# An antibody Fv against a DUF2850 domain-containing protein from Vibrio bivalvicida

Target: MLWIEVDAPDYNTDVLFLNERGVYRNERLISTRFLFDGTTVTIKTGQGNYVYQIAGSDNKPLLKRLEPSIPPKRFAKGS

Starting design, each chain numbered sequentially: VH: QVQLQQSGPDVVRPGVSVKISCKGSGYTFTDRFLHWVKQSHAKSLEWIGVIIPEVDEEKYNQKFKGKAAITVDKSSSTAYLELARLTSEDSAIYYCASTDDDSGLYYWGQGTSVTVSS VL: DIVLTQSPATLSVTPGDSVSLSCRASQTVDDELHWYQQKSHESPRLLIKYASESISGIPSRFSGSGSGTDFTLSINSVETEDFGMYFCQQSDTLLSTFGAGTKLELK

Folding the sequences together gives this model.
Amino acid sequence: MLWIEVDAPDYNTDVLFLNERGVYRNERLISTRFLFDGTTVTIKTGQGNYVYQIAGSDNKPLLKRLEPSIPPKRFAKGS
Amino acid sequence: QVQLQQSGPDVVRPGVSVKISCKGSGYTFTDRFLHWVKQSHAKSLEWIGVIIPEVDEEKYNQKFKGKAAITVDKSSSTAYLELARLTSEDSAIYYCASTDDDSGLYYWGQGTSVTVSS
Amino acid sequence: DIVLTQSPATLSVTPGDSVSLSCRASQTVDDELHWYQQKSHESPRLLIKYASESISGIPSRFSGSGSGTDFTLSINSVETEDFGMYFCQQSDTLLSTFGAGTKLELK
């Protein structure tokens, strides 16, 4: 499942990719573990937790990064 | 046994376009991004762009917008680089490359030579 | 765009010399800096990932150091097979960039 950063400059747009192996940021495996509680995705990394809230609508879901909260980042589901 | 097999060399006249292929094997093609890299006159490497095959989305180095078009055919596990309105500055070796679990480019095609000759 | 500046452009050495190649980024790339070797008539080969991590099959005389903006590739006791081009590449952004390269050649 692919998520593409929105509201960022084209040259500095992140991509998150989640598959059976884990979570990738820009092609780097950053975690083999994540937790989903129905509204929040927590990605556990060696550098701490990255926490995202699922928002938006069923047709246009978003991930809003809660931790670290600065800078704010939002991701739209690819295709 | 990941392999990236590129199409053979092209010699073309100025003003036309060429399309280079890169066929991936030994992995699930949609699990990796695929990059294109230009090497002019056997020296500097220039990153052209990347395609995300899962969603058929591409990002380009600004220098190559309007020059390069990257596409993918998922059913044949093949990516393409099309270069438009060729000039002598486009004469180069073009590589496709991909990652593994790291963002380093572990796998490289053998390169495709494009020669633009009047 | 993140600019990677490699120096020197050319490095002429005698086998057995130890050398250092520099790569400087225009902004921090943390550890997302990789080194490649390209010998004549070959595709590039990944030498060092994430500034300092070794790659299976690469001779131990190659090592990397640095983080942020200043990075170094070190070759301890250059061998004749090491002559060629060396490139750094950043992957901190999806829009990646390469340095212009350093040519390592026989003195």

Every structure here, and every gain, loss or lack of change, was computed rather than measured.

## Heavy-chain loops and their light-chain neighbours

The first variant was heavy-chain F33P + light-chain L94K. F33 lay against target L2, V15 and E27, while L94 only grazed target T13, V15 and N26. The pair was predicted to be very harmful. No reliable pose emerged; losing an aromatic ring over a partly hydrophobic patch was one plausible cause.

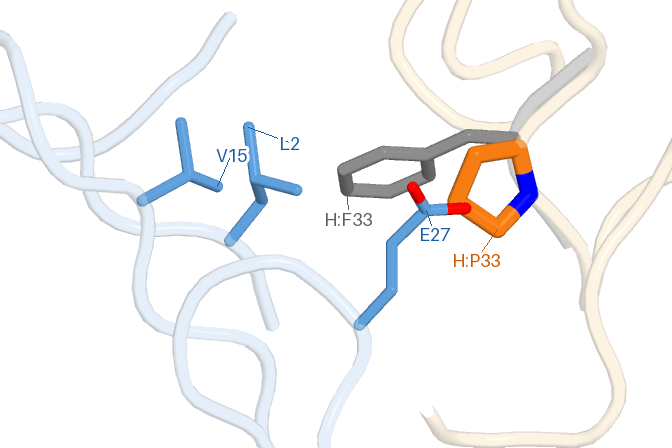
Heavy-chain F33P laid onto the earlier pose near target L2, V15 and E27, with the old side chain gray, the new one orange and target residues blue. Only one of the repeated predictions is pictured each time, with dashes for its possible hydrogen bonds; the text counts only contacts that most of the models share.

Next came heavy-chain D101G + light-chain Y50R. D101 formed a salt bridge with target R21 and hydrogen bonds with target Y24 and the L29 backbone; Y50 rested on target R28. This variant came out far behind in the prediction. Its placement was uncertain, but an arginine facing R28 may have been repelled.

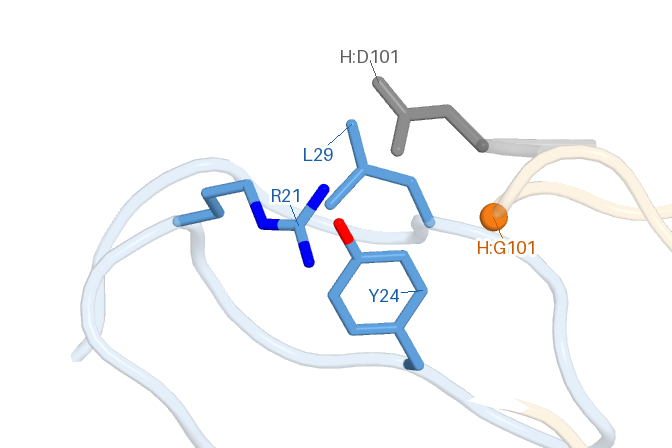
Heavy-chain D101G with target R21, Y24 and L29.

Heavy-chain D101F + light-chain E32D removed the same aspartate and shortened a glutamate that paired with target R28. The modelled interface improved, and this became the working design. F101 found no lasting partner, while D32 kept the salt bridge and also nestled against R28. Elsewhere, heavy-chain E57 reached target I4, heavy-chain K65 paired with target D10, and heavy-chain D102 hydrogen-bonded to the target L29 backbone. The benefit may have come from this wider rearrangement.

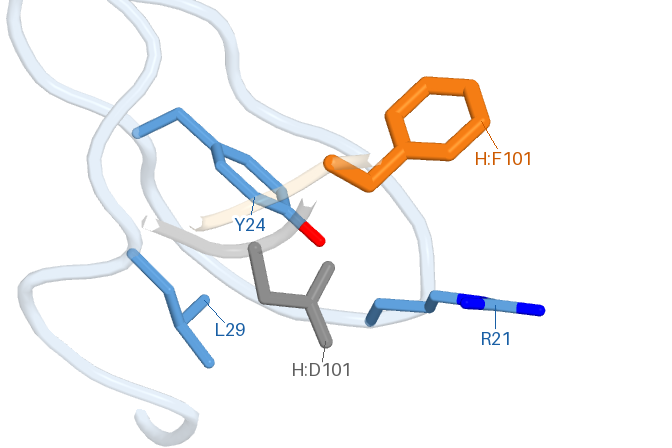
Heavy-chain D101F with target R21, Y24 and L29.

Heavy-chain K59N replaced a CDR-H2 lysine that leaned on target T13. It was expected to reduce affinity sharply. The complex could not be placed with confidence, suggesting that the lysine's reach, or its charge near target D10, mattered.

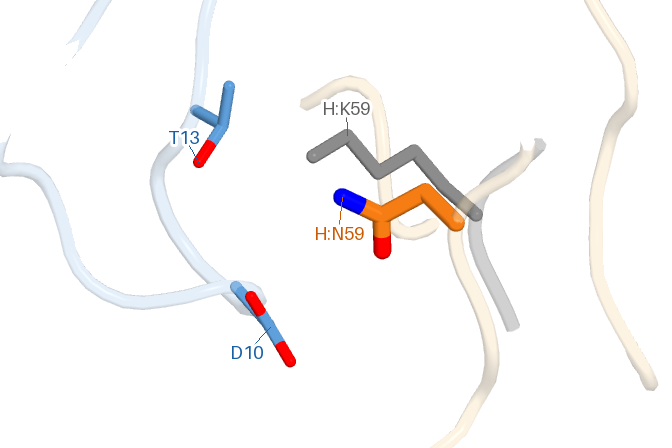
Heavy-chain K59N with target D10 and T13.

Heavy-chain F33W + K59G enlarged the ring over target L2, V15 and E27 and removed the side chain touching target T13. The combination was predicted to be severely damaging, again without a dependable pose. Since changing K59 alone had been costly, this revealed little about tryptophan.

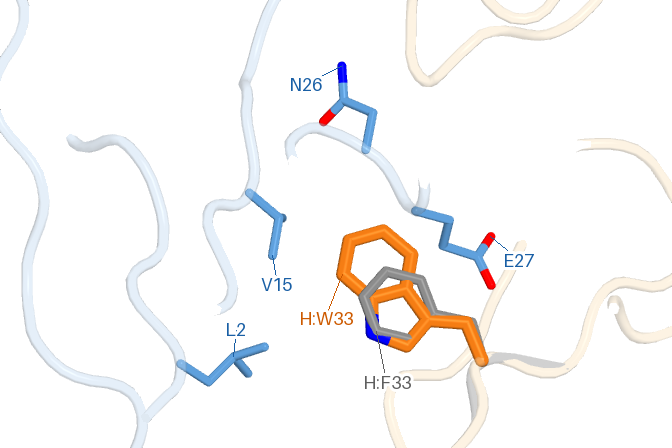
Heavy-chain F33W laid onto the earlier pose near target L2, V15, N26 and E27.

## Around target R25 to L29

In heavy-chain D102R + light-chain D32E, the outgoing D102 touched target L29 and bonded to its backbone, and D32 paired with target R28. The prediction put this variant far behind. No trustworthy pose was found, though a new positive charge near target R21 and R28 seemed a likely liability.

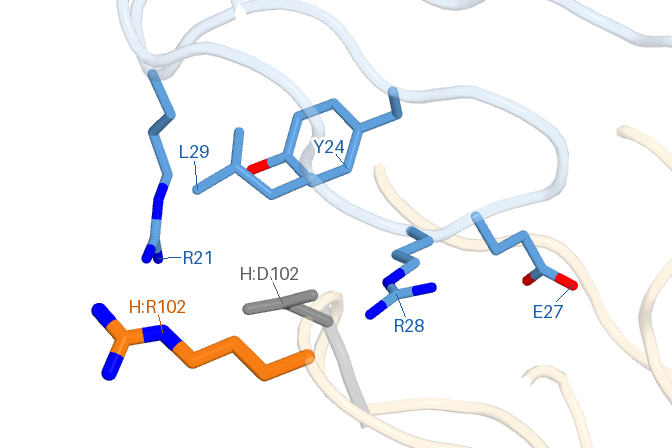
Heavy-chain D102R with target R21, Y24, E27, R28 and L29.

Heavy-chain D102G alone stripped away that side chain beside target L29. The modelled interface deteriorated greatly. G102 and heavy-chain F33 each made a backbone hydrogen bond to target E27, but these apparently could not replace the aspartate's hold. Glycine may also have loosened the loop.

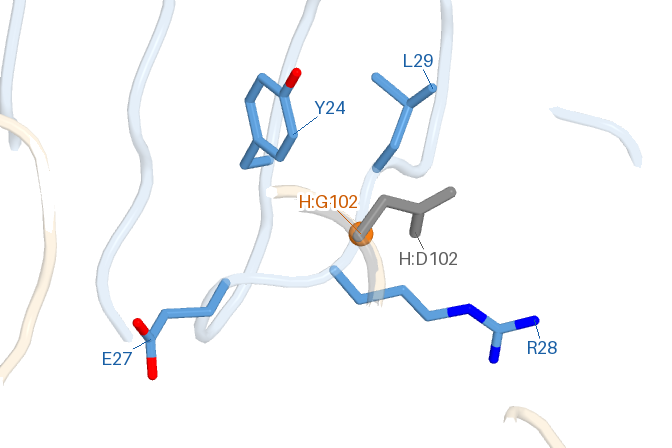
Heavy-chain D102G with target Y24, E27, R28 and L29.

Light-chain D31E + T93N lengthened an acid bridging to target R28 and replaced a threonine that brushed target Y11, N12 and N26. The edits were predicted to be very harmful. N93 bonded to the target Y11 backbone and a few other contacts appeared, but E31 hardly reached R28. Light-chain D92 also lost its salt bridge to target R25 and its backbone bonds to target R25 and N26. Releasing both arginines probably outweighed the gains.

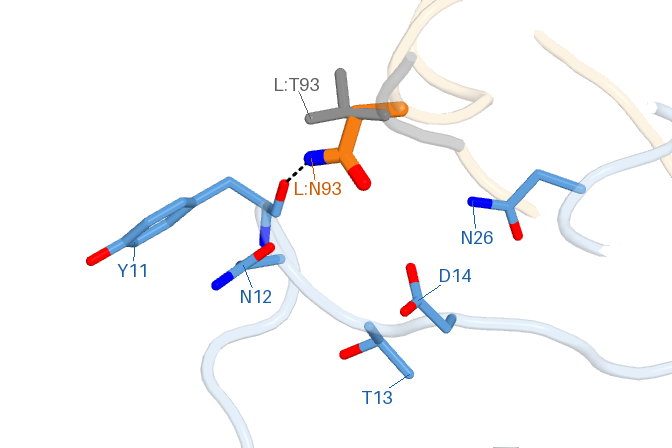
Light-chain T93N with target Y11, N12, T13, D14 and N26.

Heavy-chain T99K changed a CDR-H3 threonine that touched and hydrogen-bonded to target E27. It was expected to enhance affinity greatly and was carried into the working design. K99 lay along E27 and bonded to its backbone. Heavy-chain F101 now settled against target F17 and Y24, heavy-chain K59 reached target D10, and heavy-chain D102 left target L29 for R21 and Y24. The lysine probably helped by reseating the loop; its charge may also have suited E27, although no salt bridge was seen.

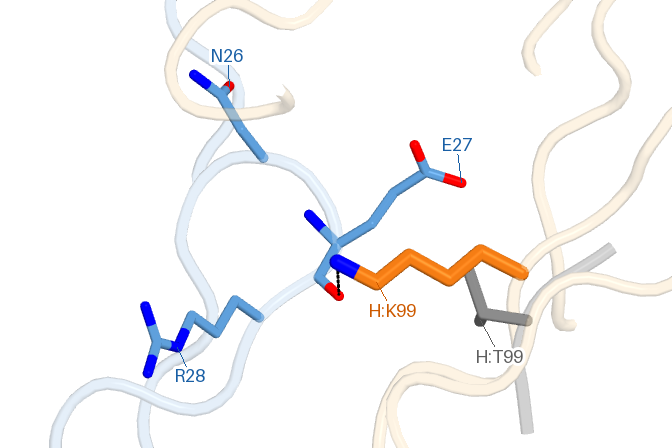
Heavy-chain T99K with target N26, E27 and R28.

## The target's aromatic patch and arginines

Heavy-chain F101Y + light-chain Y50L altered the ring contacting target F17, Y24 and E27 and the ring on target R28. The result fell far behind in the prediction. Y101 no longer touched F17, and L50 scarcely met R28. Heavy-chain K99 lost its bond to the E27 backbone, and heavy-chain D102 its close fit with target R21 and Y24. Either the added hydroxyl or the loss of a flat surface for the arginine could have been responsible.

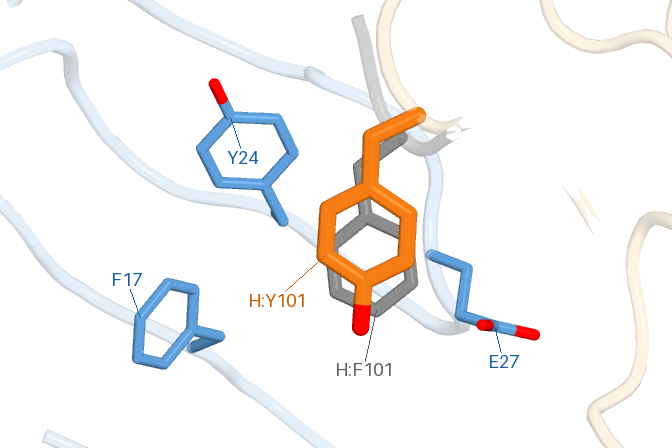
Heavy-chain F101Y with target F17, Y24 and E27.

Light-chain D32E + S91A lengthened the acid paired with target R28 and trimmed a serine that skimmed target N26. These edits were predicted to be harmless but no better, so they were not kept. E32 preserved both the salt bridge and the close contact, while A91 had no steady partner. Either acid seemed able to serve R28.

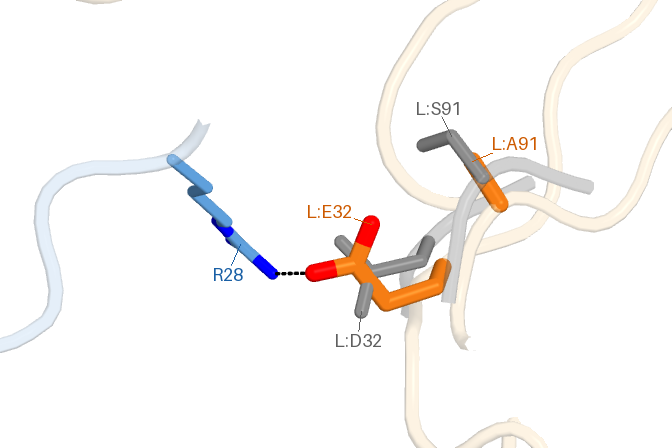
Light-chain D32E + S91A with target R28.

Light-chain D32Y + L95K removed that acid from target R28 and put a charge where leucine met target Y11. Predicted affinity dropped. Both new residues still touched their partners, but the salt bridge was gone and light-chain L94 left target N26. Contact alone was probably a poor substitute for charge pairing, though K95 may have shared the blame.

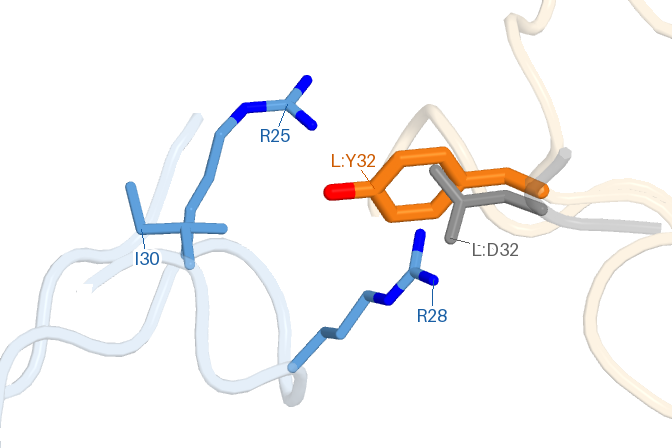
Light-chain D32Y with target R25, R28 and I30.

Heavy-chain D102G was tried again, now that the aspartate formed a salt bridge with target R21 and a hydrogen bond with target Y24. It was predicted to be highly damaging. G102 merely brushed target E27, and heavy-chain K99 lost its bond to that residue's backbone while heavy-chain F101 slipped off it. The aspartate appeared to anchor the loop in both of its arrangements.

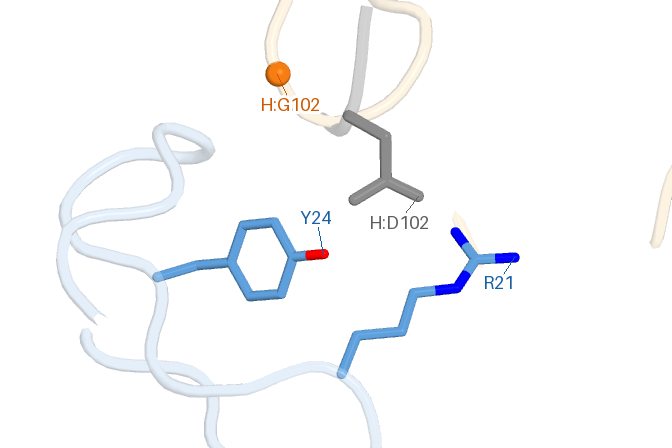
Heavy-chain D102G with target R21 and Y24.

Light-chain Y50F + S91W took the hydroxyl off the ring on target R28 and enlarged the serine near target N26. The modelled interface deteriorated badly. F50 stayed on R28 and W91 gained no stable contact. Light-chain D32 sat less closely against R28, heavy-chain D102 drew back from target Y24, and heavy-chain K99 lost its bond to target E27. Crowding by tryptophan was plausible, but the hydroxyl may have mattered too.

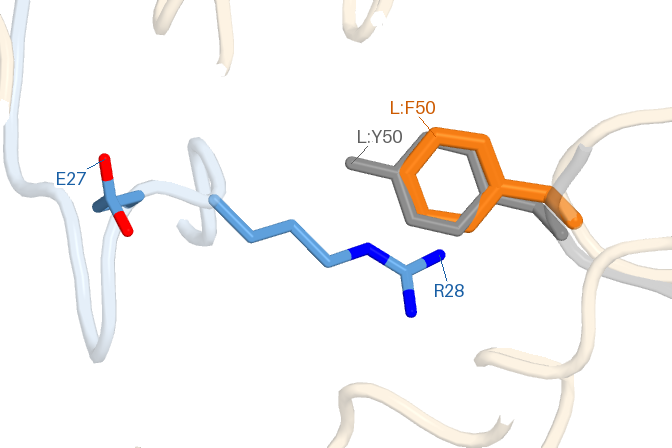
Light-chain Y50F with target E27 and R28.

Heavy-chain F101E + light-chain D32E replaced the ring on target F17, Y24 and E27 and lengthened the acid at target R28. This variant came out behind in the prediction. E32 kept its contacts, whereas E101 lost F17 and brought a negative charge close to E27; neighbouring heavy-chain K99 and D102 also lost contacts. With E32 tolerated earlier alongside light-chain S91A, E101 was the likelier cause.

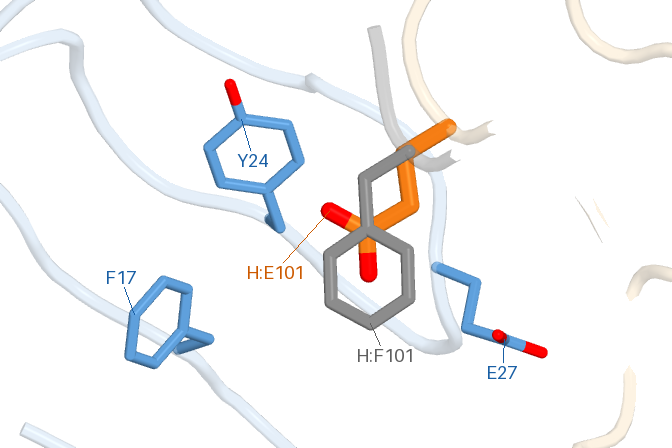
Heavy-chain F101E with target F17, Y24 and E27.

Heavy-chain I52E + F101L exchanged an isoleucine on target V15 and the ring on target F17, Y24 and E27. The pair was expected to reduce affinity. L101 retained all three partners, but E52 shifted to target L2, which heavy-chain F33 no longer touched, and heavy-chain D102 lost Y24. A charge on the hydrophobic L2 and V15 patch may have been unfavourable, although leucine's effect was not isolated.

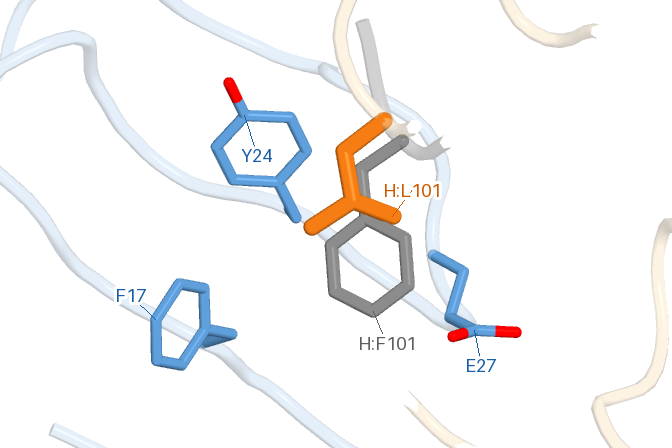
Heavy-chain F101L with target F17, Y24 and E27.

## The whole interface

The best design carried heavy-chain T99K + D101F and light-chain E32D. It came out far ahead of the start in the prediction, with a moderately confident interface.

Final design: VH: QVQLQQSGPDVVRPGVSVKISCKGSGYTFTDRFLHWVKQSHAKSLEWIGVIIPEVDEEKYNQKFKGKAAITVDKSSSTAYLELARLTSEDSAIYYCASKDFDSGLYYWGQGTSVTVSS VL: DIVLTQSPATLSVTPGDSVSLSCRASQTVDDDLHWYQQKSHESPRLLIKYASESISGIPSRFSGSGSGTDFTLSINSVETEDFGMYFCQQSDTLLSTFGAGTKLELK

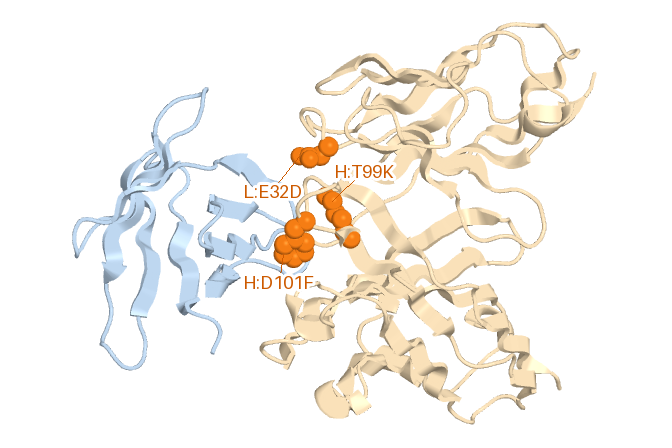
The final complex, with the target pale blue, the binder pale orange and the side chains that differ from the start as orange spheres.

## What this target wants

The predictions favored a binder that surrounded target Y24 to R28. The clearest evidence came from single heavy-chain edits: lysine at 99 along target E27, aspartate at 102 facing target R21 and Y24, and lysine at 59 beside target D10 and T13. Heavy-chain H35 and K65 added polar contacts to target E27 and D10, respectively.

Combined edits suggested, less firmly, a preference for light-chain acids at the target's arginines: D92 for R25, and D31 plus either acid at 32 for R28, with Y50 alongside. Nonpolar side chains suited heavy-chain 101 against target F17 and Y24, heavy-chain 33, 52 and 55 over the target L2 and V15 patch, and light-chain 95 at target Y11.

The predictions disfavored glycine at heavy-chain 102 and shortening heavy-chain K59. They also hinted at avoiding positive charge near target R21 or R28, an acid at heavy-chain 52 or 101, and bulk at light-chain 91.